User: The target is a ferric uptake regulation protein from Pseudomonadota: MDLIKQLRDTGIKITQHKLAILELFAEHKHLDAFKIAKTLQNKGIEISLATIYRILSSFEEHKIITKHNFGNEHANYELAVSNEHHDHLICLKCSKVIEFVSDEIEELQLQIAKQNNFEVKSHTLNLYGLCSECKLPAAN

The starting design is a 69-residue minibinder: PIFDFDDDEYLIYLVIIVADKHNADELKELESLTEEEYEKAKNDEDSDEDALYALEVMLRVIKRKLDQQ

The predicted pose of the binder on its target:
Amino acid sequence: MDLIKQLRDTGIKITQHKLAILELFAEHKHLDAFKIAKTLQNKGIEISLATIYRILSSFEEHKIITKHNFGNEHANYELAVSNEHHDHLICLKCSKVIEFVSDEIEELQLQIAKQNNFEVKSHTLNLYGLCSECKLPAAN
Amino acid sequence: PIFDFDDDEYLIYLVIIVADKHNADELKELESLTEEEYEKAKNDEDSDEDALYALEVMLRVIKRKLDQQ
């Protein structure tokens, strides 16, 4: 991956806000802009949502992070250079995201592709529902 | 060596550490180099405060990744 050359060629500037946000991606697999703002505010770092979105857009443009729309109000982001494939369970009530991989599901997808003489380049599997806490009657 | 600290490219180095998968030996080497650079900067009265902050962030991330190995 030629990420170092790409970053040097664009002249991306160091800032404490960029460093702080990048550190959060080392701590959290999935982040949205509001989680970033709250976490940084708790650390005494004042930053506007507009600035957070600008930094996230820059990180996405430079392929540092990937943006996911899970159908809720806020986009979710994760590090882009993880080559680990995973699928998602998404809670419709609390927006909890659970990552999973199943070798059996992957194999069935390949069998379907083979049966149809189809070359698979990529896939996305998102399962939407209620997490263990939100499926309880008091939470419904 | 993986890094050349003659340049102030700390954001790029942090991106590499955060984004790329590193084995434990690479992370230990990065930790040692970053600790050396941090001590040089900390003891230098002319050091840029942003450089010290960047080195602190790099050390925290490297140590966290080592704990996850």

How does it sit on the target?

Reply: It has no reliably predicted position. Every structure here, and every gain, loss or tie, is computed rather than measured.

User: With that binder as the reference, does L11R+L14N+R60Y bind better or worse?

Reply: Worse, by prediction. Two helix 1 leucines turn polar, and a helix 3 arginine turns aromatic. Neither design docks convincingly, so contacts cannot explain the drop.

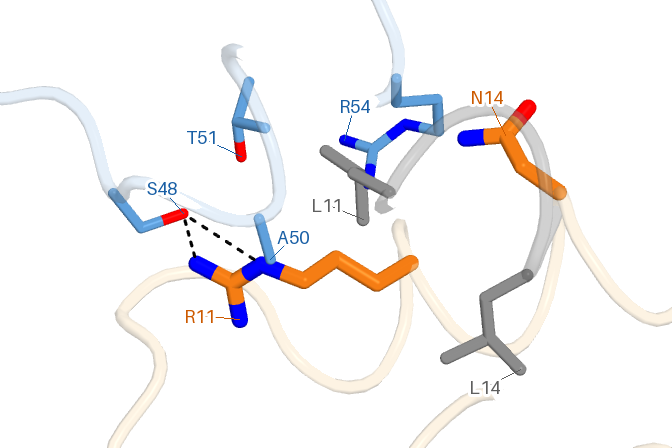
L11R+L14N near target Ser48, Thr51 and Arg54, with the old binder overlaid on the new pose, old side chains gray, new ones orange and target residues blue. Here and below, any dashes link polar atoms that lie close in one sampled model; the text goes by what most predictions agree on, which may be fewer bonds.

User: Is E9N+L11I a stronger binder, a weaker one, or no change?

Reply: Far stronger, as modelled, and it becomes the reference. The binder now docks, with loop residue Asn9 hydrogen-bonding to the backbone of target Ile12. On helix 1, Ile11 nestles against target Ile12, Ile14, Lys18, Leu19 and Leu22. That largely greasy patch plausibly suits a branched hydrocarbon, though neither swap is tested alone.

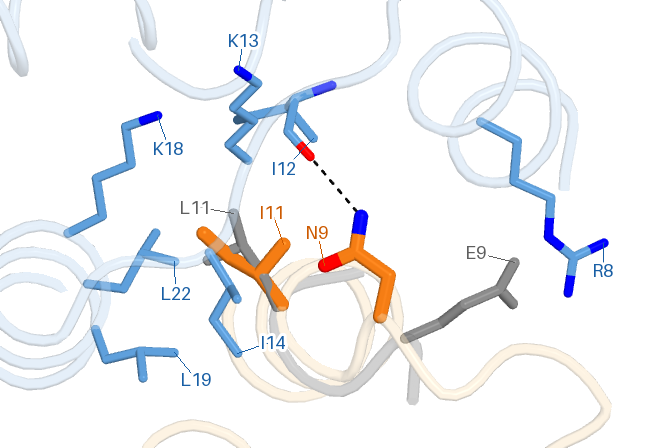
E9N+L11I beside target Ile12, Ile14, Leu19 and Leu22.

User: Tag V15T+V18I+R64M as better, worse or a tie.

Reply: Worse, by a large predicted margin. In the reference, Val15 touches target Leu3, Leu7, Leu22 and Ile64, Val18 meets target Ala26 and Leu79, and Arg64 forms a salt bridge with target Glu27. The mutant has no dependable placement, perhaps from adding polarity to a greasy patch while removing a charge pair.

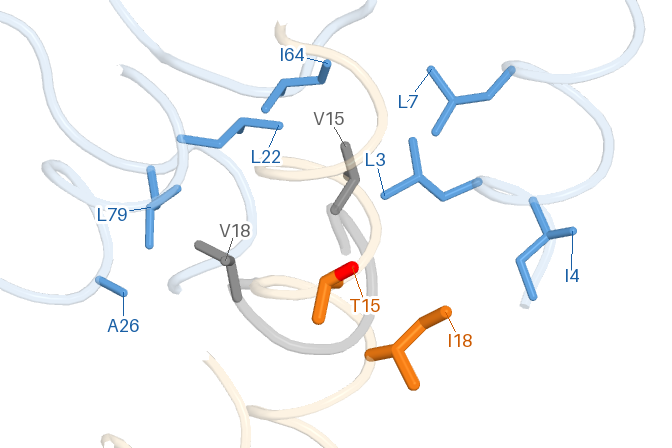
V15T+V18I overlaid on the earlier pose, near target Leu7, Leu22 and Leu79.

User: What does N9Y+V61K+R64N do to binding?

Reply: Predicted binding becomes much weaker, and docking is uncertain. The swaps replace Asn9, which bonds to target Ile12, put a charge where Val61 rests against target Ala26, and remove the salt bridge to target Glu27. Their effects cannot be separated.

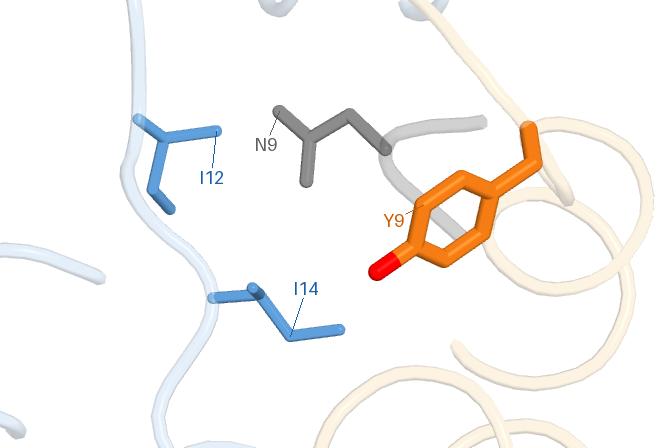
N9Y overlaid on the earlier pose, near target Ile12 and Ile14.

User: Does I12A+V18I+E49P leave binding better or worse?

Reply: Better in the predictions, making it the new reference. The longer Ile18 keeps target Ala26 and Leu79 and adds Leu22, possibly filling space better. Ala12 retains target Ile4 and Leu7 but loses Arg8, while position 49 still only grazes target Gln16. Elsewhere, Tyr10 gains target Ile14, while Asn9 loses its hydrogen bond, Ile11 loses target Lys18 and Leu14 loses target Leu19.

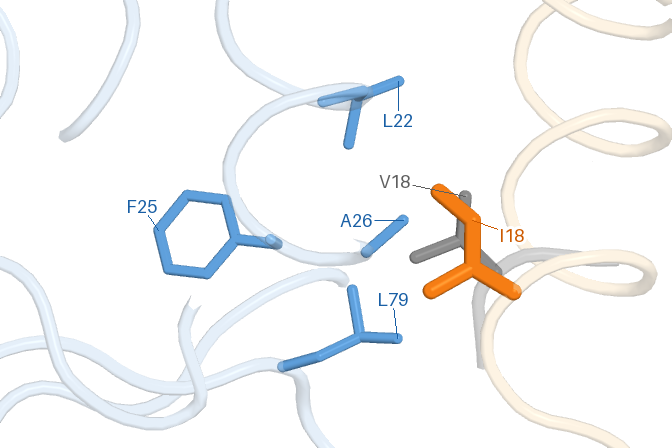
V18I among target Leu22, Phe25, Ala26 and Leu79.

User: Sort E36A+A51E+V57A: stronger, weaker or unchanged?

Reply: Stronger, as computed, so this mutant is now the reference. Position 36 has no lasting contact, 51 still skims target Ile14, and shortening Val57 leaves it just brushing target Glu23. Asp50 gains target Thr15, while Ile18 loses target Leu22. These small shifts do not clearly explain the gain.

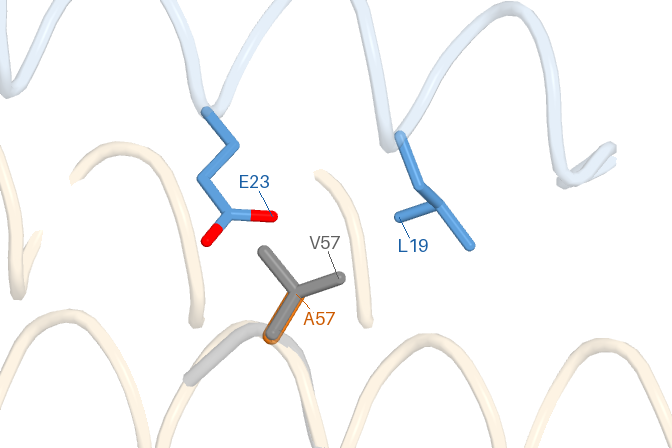
V57A near target Leu19 and Glu23.

User: Better, worse or tie for E51Q+A54F+R60K?

Reply: Much worse, by prediction, with no settled pose. In the reference, Glu51 is peripheral, Ala54 lies against target Leu19 and Arg60 pairs with target Glu23. Phenylalanine may crowd the helix 3 contact, and lysine may pair less well despite keeping the charge.

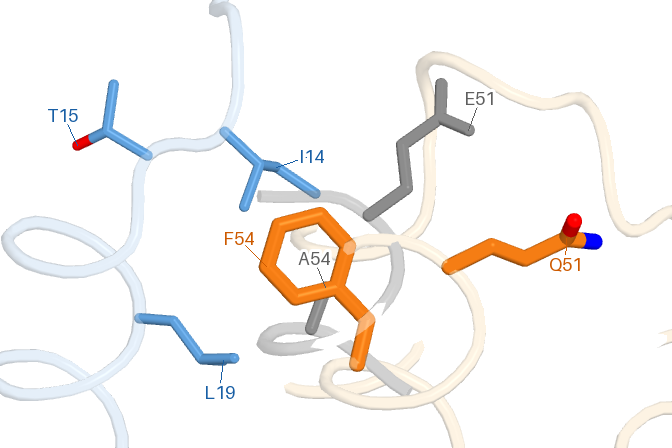
E51Q+A54F near target Ile14, Thr15 and Leu19.

User: What consequence does V15T+D20M+E37Q have?

Reply: Essentially none for predicted binding, so the reference stays. Thr15 touches target Leu7 where valine touches target Leu22, which Ile18 now picks up. Positions 20 and 37 have no steady partner either way.

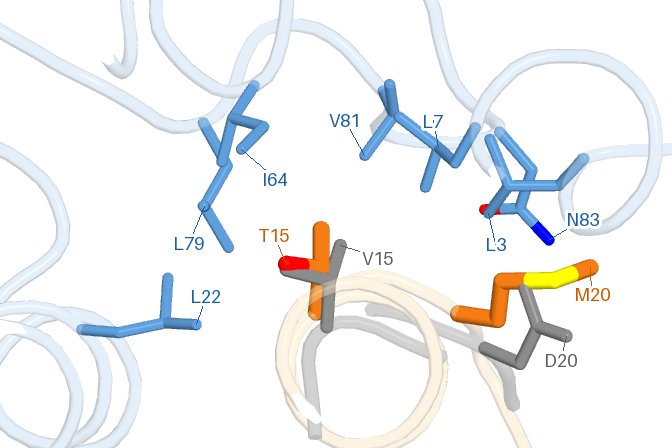
V15T+D20M with target Leu7, Leu22, Val81 and Asn83.

User: Does P1L+D8G+R64M bind better or worse?

Reply: Neither; modelled binding is about equal, and the swaps are not kept. Met64 trades the salt bridge with target Glu27 for contact with target Ala26, suggesting that bridge is replaceable. Loop positions 1 and 8 make no lasting contact.

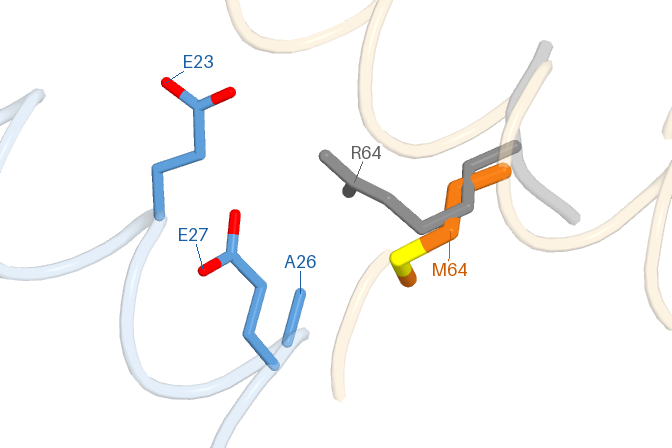
R64M near target Glu23, Ala26 and Glu27.

User: Is N9M+D50W+R64N stronger, weaker or unchanged?

Reply: Far weaker, as predicted, and no longer reliably docked. In the reference, Asn9 touches target Arg8, Asp50 meets target Ile14 and Thr15, and Arg64 pairs with target Glu27. Tryptophan may be too bulky, and asparagine at 64 offers neither arginine's charge nor methionine's greasy reach.

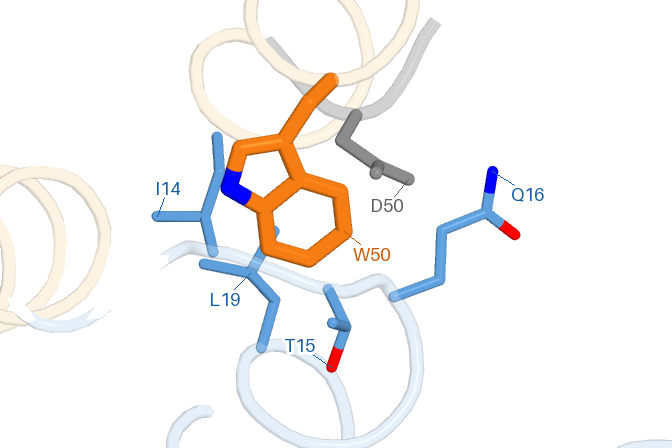
D50W overlaid on the earlier pose, near target Ile14, Thr15 and Gln16.

User: Tag N23S+R64M as better, worse or a tie.

Reply: A predicted tie, leaving the reference in place. Met64 again exchanges target Glu27 for Ala26, and Ile18 regains target Leu22. Binder position 23 has no steady contact before or after.

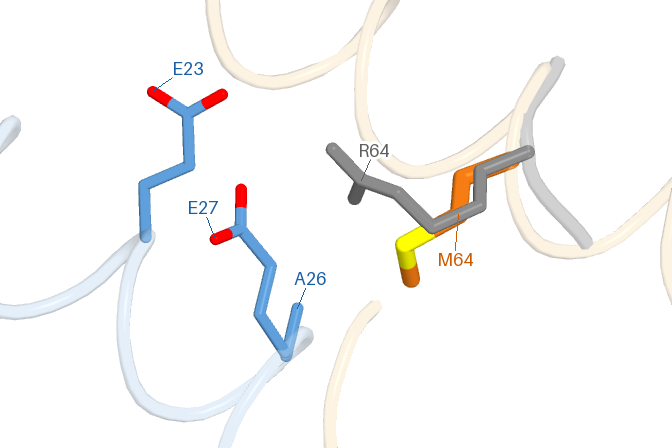
R64M beside target Glu23, Ala26 and Glu27.

User: How does V15T+K21P+D48S affect binding?

Reply: It becomes much weaker in the model, with no trustworthy pose. Of the original residues, only Val15 has a steady partner, target Leu22. A hydroxyl there may be costly, or the loop swaps may disturb the binder's shape.

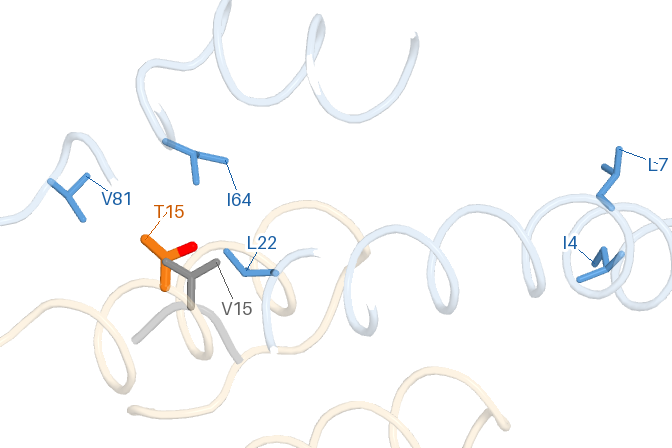
V15T near target Leu7, Leu22 and Ile64.

User: Is V15T+E39D better or worse than the reference?

Reply: Far worse, by prediction, and docking is again uncertain. Val15 touches target Leu22, whereas Glu39 on helix 2 has no regular partner. Threonine is the natural suspect, but it also appears in a tie, so its cost seems to depend on the accompanying swaps.

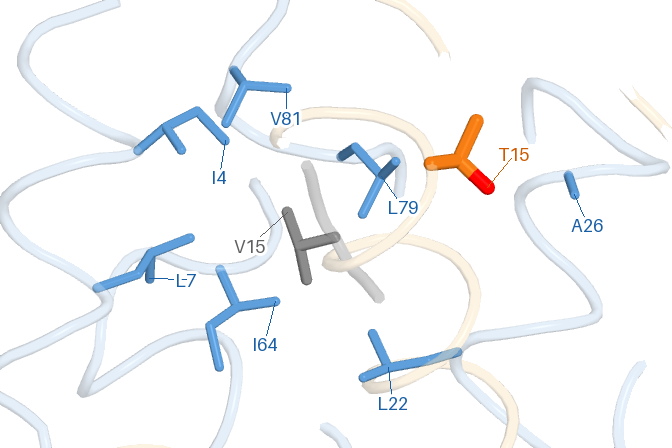
V15T overlaid on the earlier pose, near target Leu7, Leu22 and Val81.

User: Sort D7A+N9Y+A54M into stronger, weaker or no change.

Reply: Much weaker, as computed, without a clear placement. The loop swaps alter two partners of target Arg8, removing Asp7's salt bridge and enlarging Asn9. Methionine may also overfill Ala54's space against target Leu19.

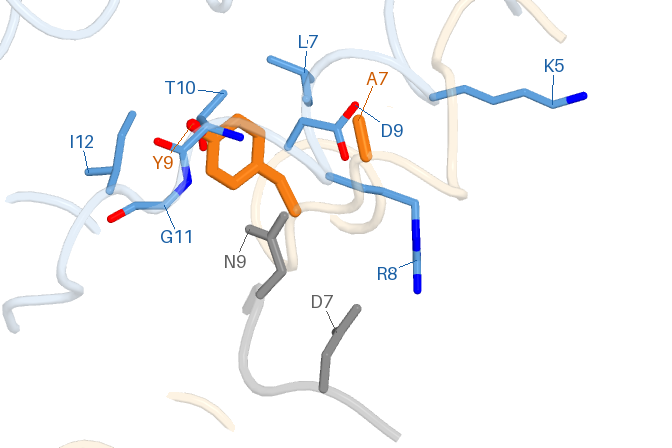
D7A+N9Y overlaid on the earlier pose, near target Arg8 and Ile12.

User: Better, worse or tie for V15T+K21P?

Reply: Worse, with a large predicted drop. The binder shifts, and Thr15 only grazes target Leu22 and Ile64. Asp7 loses its bridge to target Arg8, and Tyr10 and Ile11 lose target Ile14, although Ile11 gains target Leu19 and Ile18 gains target Leu22. Position 21 still lacks steady contact, but proline could act by constraining the backbone.

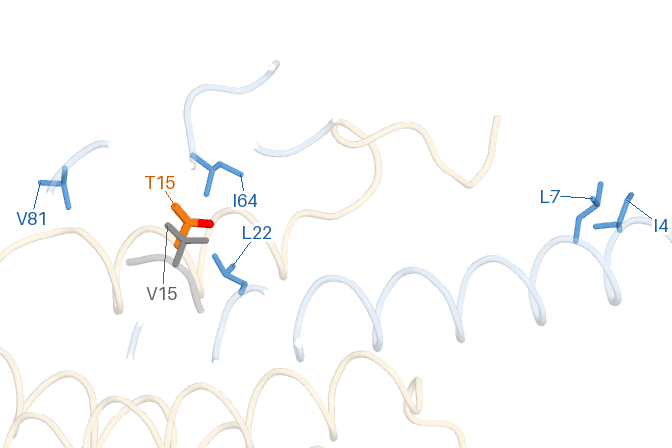
V15T beside target Leu7, Leu22 and Ile64.

User: What does I11Y+A12D do to binding?

Reply: Expected binding becomes far weaker, and no convincing pose remains. In the reference, Ile11 fits against target Ile14 and Leu22, and Ala12 against target Leu7. A bulky ring and a carboxylate probably suit that close, nonpolar contact poorly.

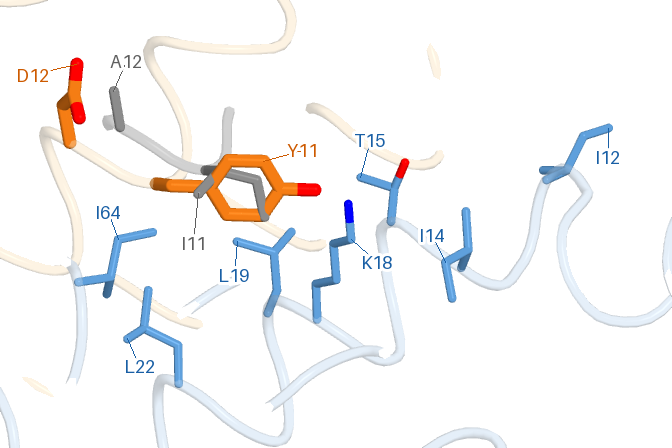
I11Y+A12D near target Ile14, Leu19 and Leu22.

User: Does V15Y+R60Y+R64H bind better or worse?

Reply: Much worse, by prediction, with docking unresolved. Tyrosine may not fit where Val15 meets target Leu22, and the arginines that pair with target Glu23 and Glu27 are both gone.

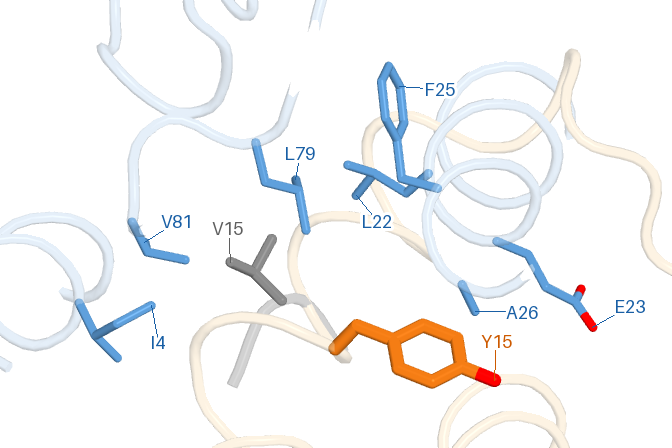
V15Y overlaid on the earlier pose, near target Leu22, Phe25 and Ala26.

User: Which design comes out best overall?

Reply: The one combining E9N+L11I, I12A+V18I+E49P and E36A+A51E+V57A has a confident interface and is predicted to bind far better than the start. Its sequence is: PIFDFDDDNYIAYLVIIIADKHNADELKELESLTEAEYEKAKNDEDSDPDELYALEAMLRVIKRKLDQQ

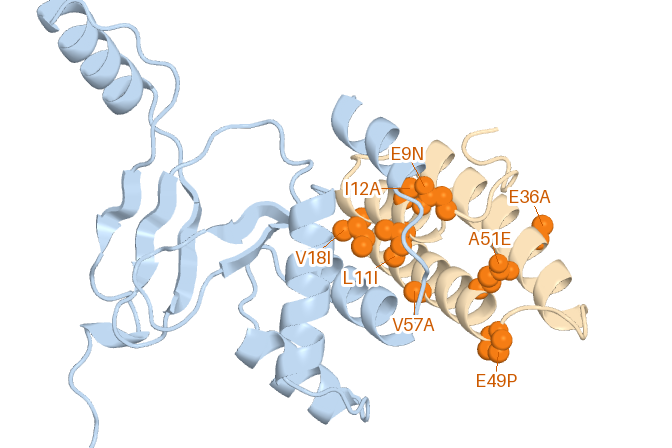
The final complex, with the target pale blue, the binder pale orange and side chains that differ from the start as orange spheres.

User: What does this target want from a binder?

Reply: The predictions favor a hydrophobic face on helix 1. Ile11, Leu14 and Val15 gather around target Leu22, Tyr10 covers target Ile14, Ala12 meets target Leu7, and Ile18 reaches target Ala26 and Leu79. On helix 3, they favor small Ala54 against target Leu19 and nonpolar Val61 by target Ala26.

Complementary charges border that core: Asp7 for target Arg8, Arg60 for target Glu23 and Arg64 for target Glu27, though methionine can serve at 64.

They disfavor bulky replacements at binder positions 9, 11, 15, 50 and 54, charge at 12 or 61, proline at 21 and, usually, threonine at 15. Each warning is an inference, since every mutant combines swaps.